Changes to a minibinder against a DUF2087 domain-containing protein

We began with a 67-residue minibinder, rich in acidic side chains, that could not be placed on its target with any confidence. That target was a DUF2087 domain-containing protein from Eubacteriales, possibly a single domain of it. Every structure and every shift in binding was computed, not measured.

The target sequence: MDDREKLQRYLTEDGLLKQYPSKKPLRMLALARIAEHFEMGRKYTEKEVNEIIRGSQTFSDHELIRRELFTYGFLGRLRDGSSYWREKKGVE

The starting binder: EEEEEEDDDLTEGERAMRALAAELSEAELDDYLIAEGLLDESGRPLLSPDDPRYAERMRRIEEARRQ

Backbone model:
């Protein structure tokens, strides 16, 4: 079964992530899906990033997801956390 | 089938990072990770969380916190 098809088990009917996958290939797909909600070339505050993440998943773990998006290179940020931006990873 | 909390491929470094992230502010965690050589000064990862050396460095962070 294709990993994209397996990811469907982690989504609501509306396409929101309802559970963060523990298998790394699925986590990367889930993170890439969330990252698609960010516009390339736009800067975001930490609060704005959190709100976008909240709107893309139903569990209360937006801080984890934000850290994971940064750790795996889907988002960049300033060291003080004052600005985030979307990186090209997962754009394809 | 039950909800899957089974540990599939989370490394010890990933678990440690998540545990510390639950306790520390983002800035505090970054300072520790930079000091241990896990992030560069821009906050980009120098080691993958999959790397065993990542987990070893995270242990040093945990020890430093215990005092």
């Amino acid at each position: 079964m294709d990993d994209r098809e397996k990811l469907q088990r982690y989504l609501t009917e509306d396409g929101l992530l309802k559970q963060y996958p523990s298998k790394k290939p699925l986590r990367m797909l889930a993170l890439a899906r969330i990252a698609e909600h960010f516009e390339m070339g736009r800067k975001y505050t930490e609060k704005e990033v959190n709100e976008i993440i909240r709107g893309s998943q139903t569990f209360s773990d937006h801080e984890l997801i934000r850290r994971e998006l940064f750790t795996y290179g889907f988002l960049g940020r300033l060291r003080d956390g004052s600005s985030y931006w979307r990186e090209k990873k997962g754009v394809e | 089938e039950e909800e899957e909390e089974e540990d599939d491929d989370l490394t010890e470094g990933e678990r440690a990072m998540r545990a510390l992230a639950a306790e520390l502010s983002e800035a505090e965690l970054d300072d520790y990770l930079i000091a241990e050589g896990l992030l560069d000064e821009s906050g980009r990862p120098l080691l993958s969380p999959d790397d065993p050396r990542y987990a070893e460095r995270m242990r040093r962070i945990e020890e430093a916190r215990r005092q």

Mutant 1. R18V+L29E+I34Q changed the binder's Arg18 in helix 1 and its Leu29 and Ile34 in helix 2, none of which had assignable partners. Provided these changes were present, the binder's hold was predicted to loosen. This mutant had no reliable placement either, so contacts offered no explanation.

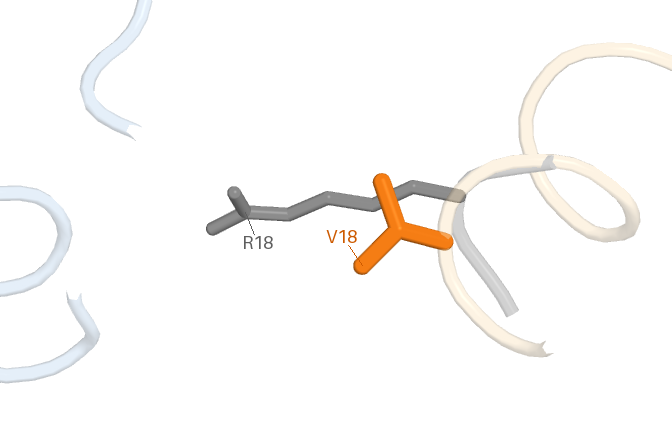
R18V, with the old binder laid onto the new pose, the old side chain gray and the new orange; target residues, blue in close-ups, were too distant to draw. Each close-up shows one of several predicted models, with close polar atoms joined by dashes; a bond that most other predictions lack is treated as absent in the text.

Mutant 2. L10V+D30E+P49G altered two binder loop residues and lengthened Asp30 in helix 2, all without known contacts. If these were introduced, the computed verdict was impairment. No dependable pose emerged to show why, and the starting design remained the current lead.

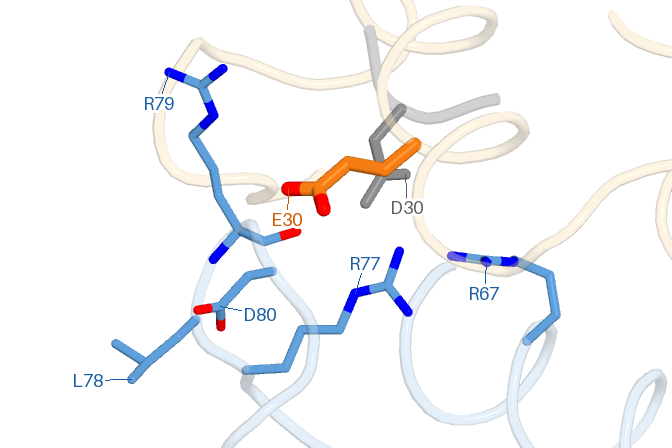
D30E, with the target's Arg67, Arg77 and Arg79.

Mutant 3. E6F put an aromatic ring in place of Glu6 in the binder's opening loop, whose partners were likewise unknown. This variant was predicted to leave the binder less able to bind. Its position stayed uncertain, and so did the cause.

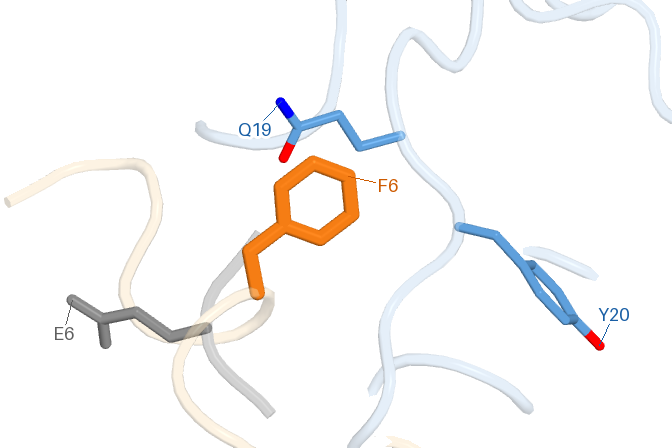
E6F, with the target's Gln19 and Tyr20, the old binder laid onto the new pose.

Mutant 4. D8L+P49N replaced the binder's Asp8 and Pro49, two loop residues with no established contacts. Following these changes, the binder was expected to bind less tightly. Again we had no trustworthy interface to interpret.

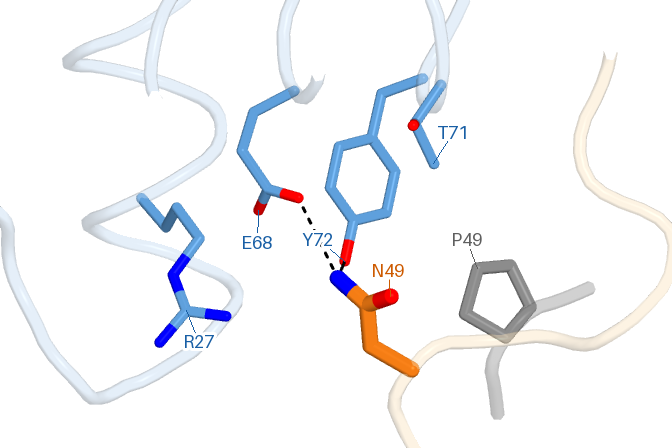
P49N, with the target's Arg27, Glu68, Thr71 and Tyr72.

Mutant 5. E26D shortened the binder's Glu26, in helix 2 and without defined partners, by one methylene. Against the current lead, it was predicted to make a better binder, and it was carried forward. A confident pose appeared: Asp26 formed salt bridges with the target's Arg66, Arg67 and Arg77, rested against Arg77 and made a backbone hydrogen bond to Arg67. The shorter acid probably fitted this arginine cluster well enough to outweigh repulsion from the target's nearby Glu46.

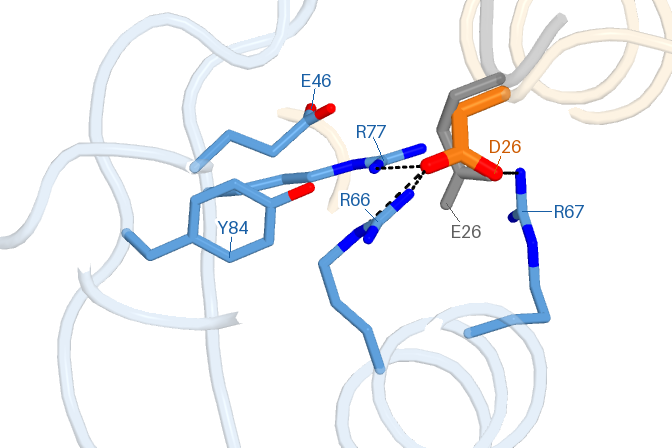
E26D, with the target's Glu46, Arg66, Arg67 and Arg77.

Mutant 6. D26G+D31E+R44K removed that acid, lengthened Asp31, which paired with the target's Arg79 from helix 2, and replaced loop residue Arg44, which grazed the target's Glu87. With these present, the modelled hold loosened greatly. The binder no longer had a clear placement. Glycine could not supply the salt bridges, a plausible cause, though the other changes may have contributed.

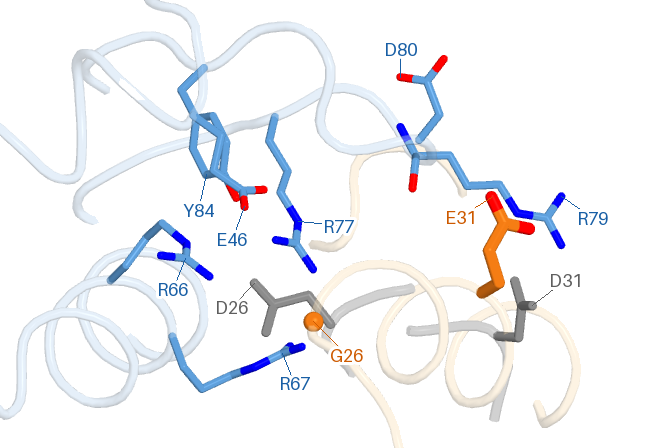
D26G+D31E laid onto the earlier pose, with the target's Arg66, Arg67, Arg77 and Arg79.

Mutant 7. E1G removed the binder's first side chain, which had no lasting contact with the target. When it was introduced, the predicted verdict was essentially no change, and the current lead stood. Glycine found no partner either, suggesting that this tip lay outside the interface.

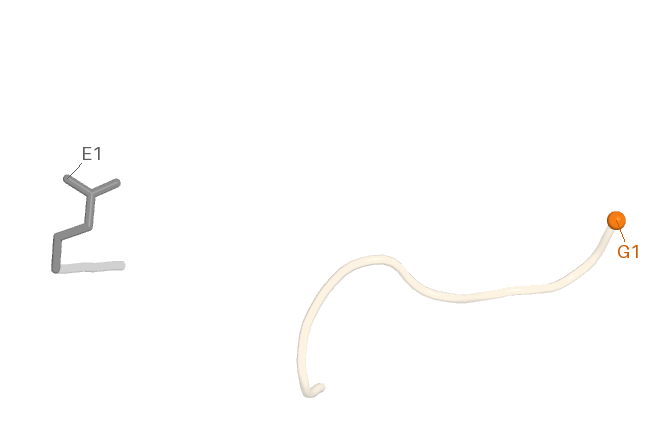
E1G, the old binder laid onto the new pose, with no target residue near enough to draw.

Mutant 8. E1G+L29M+E41K changed that free tip along with the binder's Leu29, which leaned on the target's Arg67, and loop residue Glu41, which brushed the target's Arg79. The variant was expected to be about as able to bind, and was set aside. Both Met29 and Lys41 kept the old contacts, which may explain the tie, although the binder's Met17 gained packing against the target's Arg67 and Glu68.

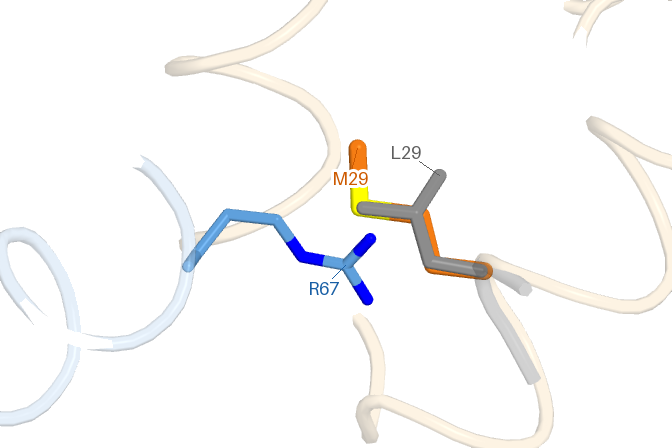
L29M, with the target's Arg67.

Mutant 9. E1G+A19R+E41K combined the same two loop changes with one at the binder's Ala19, a helix 1 residue without a steady partner. Following these, the binder was predicted to bind more tightly, and it became the current lead. The new residues gained no contacts, while the binder's Glu14 lost a salt bridge to the target's Arg27 and Asp26 lost its backbone hydrogen bond. Contacts therefore did not explain the gain. A19R was the only fresh ingredient, but it was never tested alone.

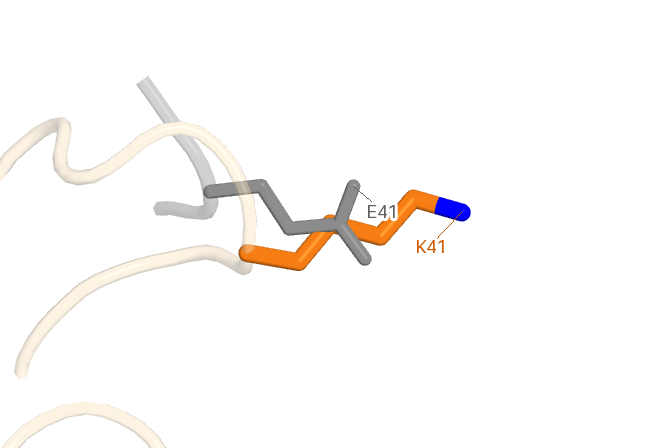
E41K, with no target residue near enough to draw.

Mutant 10. E6D+P45M changed two binder loop residues: Glu6, which skimmed the target's Ser22, and Pro45, which sat against its Phe70. Compared with the current lead, the pair was predicted to give a better binder, and both were kept. Asp6 had no steady contact, but Met45 reached both Phe70 and Thr71 of the target, perhaps covering that patch more fully with its long nonpolar chain. Elsewhere, Glu14 regained its salt bridge and the binder's Met17 met Thr71 as Pro49 left it. The target's Arg67 traded contacts with the binder's Leu29 and Asp30 for a backbone hydrogen bond with Ala21.

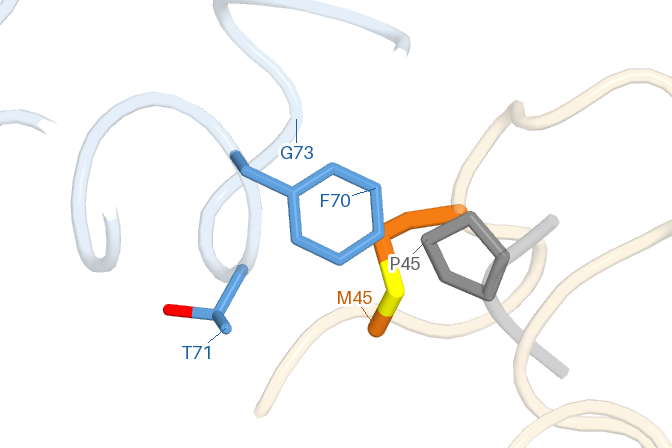
P45M, with the target's Phe70, Thr71 and Gly73.

Mutant 11. E5A+M45R+P49F replaced the binder's Glu5, Met45 and Pro49, loop residues that respectively grazed the target's Ser22, covered Phe70 and Thr71, and lay against Tyr72. Provided all three were present, the hold was predicted to loosen sharply. The pose shifted, and the opening loop lost contacts with the target's Ser22 and Lys23. Arg45 hydrogen-bonded to the target's backbone and paired with its Glu87 but left Thr71, while Phe49 met Tyr72 and Gly73. The new contacts apparently could not repay what was disturbed.

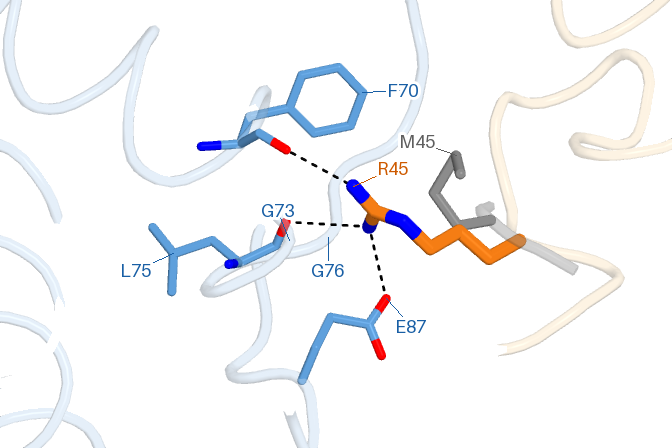
M45R, with the target's Phe70, Leu75 and Glu87, the old binder laid onto the new pose.

Mutant 12. E3T+M17T+M45T put threonine at the binder's unengaged Glu3 and at both methionines touching the target's Thr71. If these were introduced, the computed verdict was severe impairment. Thr17 lost contact, and Thr45 exchanged its packing for a hydrogen bond to the Thr71 backbone. The backbone link between the binder's Gly43 and the target's Arg77 also went. Threonine was probably too short and polar for this patch, though the positions were not separated.

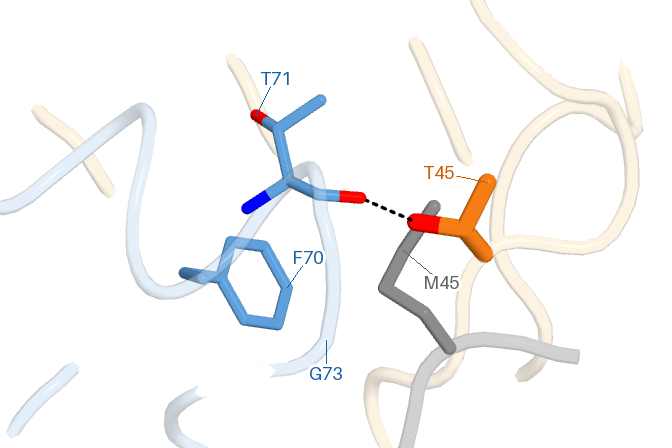
M45T, with the target's Phe70, Thr71 and Gly73.

Mutant 13. D26E+D30E lengthened two binder acids: Asp26, in the arginine cluster, and Asp30, which paired with the target's Arg77 and lay against its Phe70 and Arg79. This variant was predicted to leave the binder far less able to bind. No reliable pose remained. Since charge was unchanged, reach seemed the likely issue, consistent with the earlier single change at position 26.

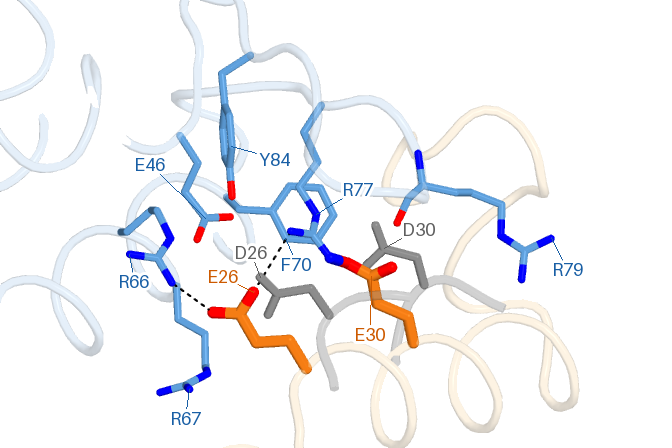
D26E+D30E, with the target's Arg66, Arg67, Phe70, Arg77 and Arg79.

Mutant 14. E3Q+A35R+S48M changed the binder's loop residues Glu3 and Ser48 and its Ala35 in helix 2, none steadily touching the target. Following these changes, the binder was expected to bind more tightly, and it became the current lead. Only Met48 gained partners, the target's Tyr72 and Gly73, while Ala21 lost its backbone hydrogen bond. Wider nonpolar coverage was a plausible reason, but the accompanying charge changes could also have mattered.

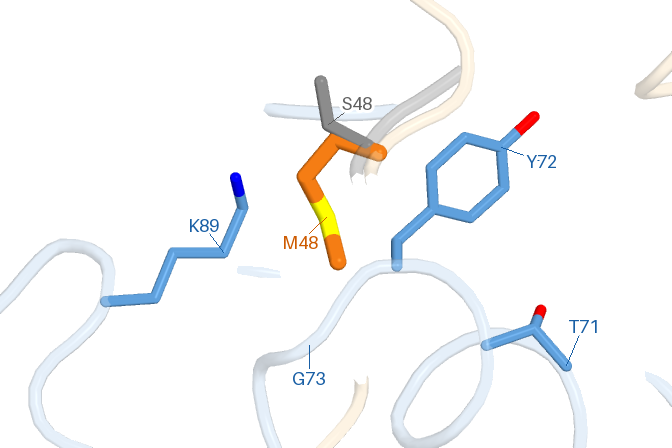
S48M, with the target's Thr71, Tyr72, Gly73 and Lys89.

Mutant 15. E5Q+D30T neutralized the binder's Glu5, lightly touching the target's Ser22, and Asp30, still against its Phe70, Arg77 and Arg79. Against the current lead, this was predicted to make a much poorer binder. Its placement became uncertain. Losing the salt bridge to Arg77 seemed the likelier cause, although neither change was tried alone.

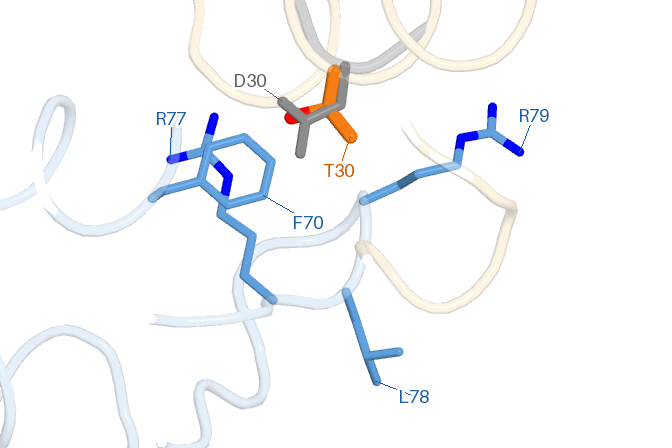
D30T laid onto the earlier pose, with the target's Phe70, Arg77 and Arg79.

Mutant 16. D7L replaced the binder's Asp7, a loop residue with a backbone hydrogen bond to the target's Ser22. With it present, the modelled hold stayed about the same, and the current lead was retained. Leu7 packed against Ser22, while the binder's Asp9 lost contacts with the target's Lys23 and Lys24. Gain and loss may have cancelled.

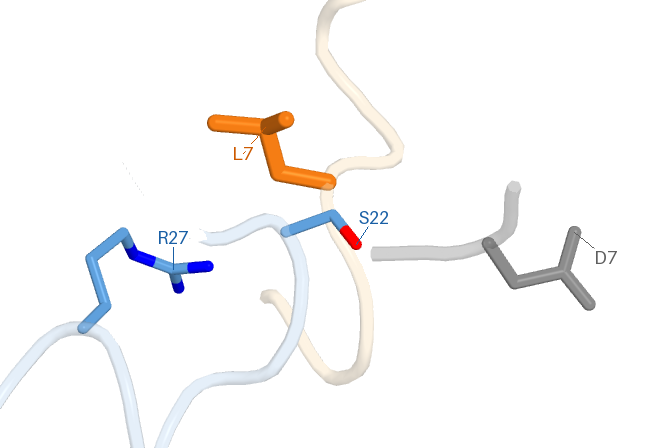
D7L, with the target's Ser22 and Arg27, the old binder laid onto the new pose.

Mutant 17. E2Q+M17F+L29M changed the binder's free Glu2, its Met17 on the target's Thr71, and its Leu29, now just reaching the target's Arg77. Once these were introduced, the predicted verdict was strong impairment. Phe17 still met Thr71, joined by the binder's Pro49, but Gln2 and Met29 had no steady partners. The binder's Asp8 and Asp30 stopped packing against the target's Ser22 and Arg79, respectively. The rigid ring may have disturbed the fit, but contacts explained so large a drop poorly.

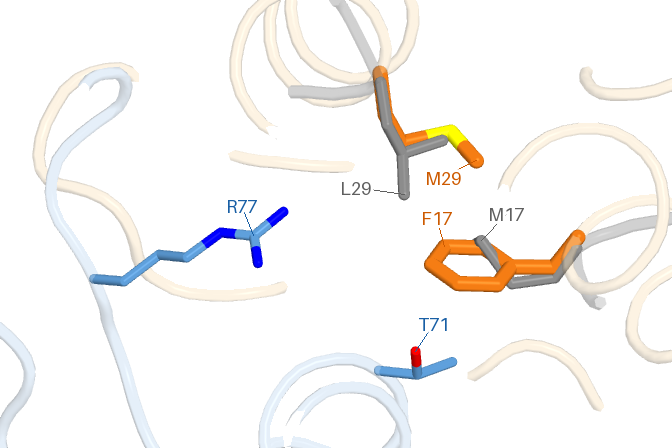
M17F+L29M, with the target's Thr71 and Arg77.

Mutant 18. L29I+L33R+R44E changed two helix 2 leucines, which grazed the target's Arg77 and Phe70 respectively, and the binder's Arg44, by now salt-bridged to the target's Glu87. Following these changes, the binder was predicted to bind far less tightly. No dependable pose survived. An acid facing Glu87 or an arginine near the target's own arginines could each have caused repulsion.

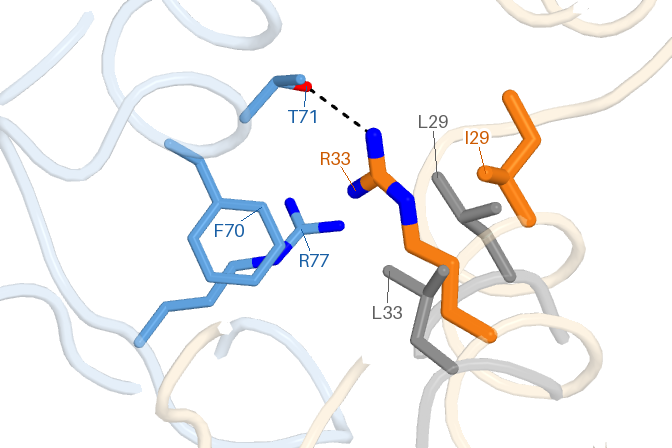
L29I+L33R, with the target's Phe70, Thr71 and Arg77.

The best design overall was mutant 14, carrying E1G+E3Q+E6D+A19R+E26D+A35R+E41K+P45M+S48M. It had a confidently modelled interface and was predicted to bind far better than the start.

Its sequence: GEQEEDDDDLTEGERAMRRLAAELSDAELDDYLIREGLLDKSGRMLLMPDDPRYAERMRRIEEARRQ

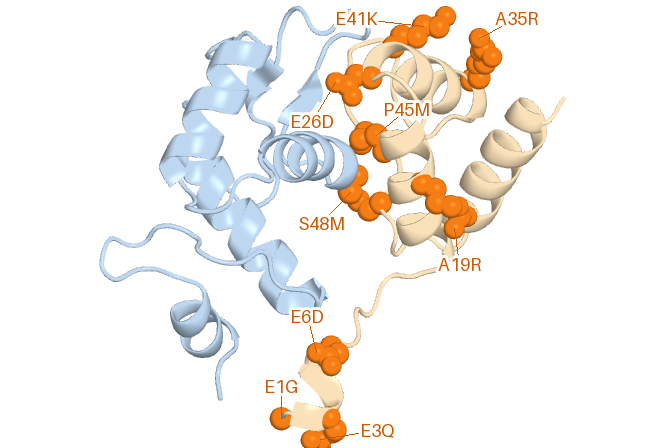
The whole final complex, target pale blue and binder pale orange, with side chains that differ from the start as orange spheres.

So what did this target want? The predictions favored short acids facing its arginines: the binder's Asp26 at Arg66 and Arg77, Asp30 at Arg77, and Asp31 at Arg79. The evidence was cleanest at position 26, where aspartate beat glutamate on its own. They also favored flexible nonpolar side chains over the target's stretch from Phe70 to Gly73, supplied by Met17, Met45 and Met48, although these were only changed in combinations. The binder's Leu39 and Pro49 lay on the same patch.

Around that core, the favored design paired its Asp9 and Glu14 with the target's Arg27, its Arg18 and Arg44 with the target's Glu68 and Glu87, and its Gly43 backbone with that of Arg77. The predictions went against mutants that lengthened or removed the acids at binder positions 26 and 30, put threonine or phenylalanine at 17, put threonine or arginine at 45, or combined arginine at 33 with an acid at 44.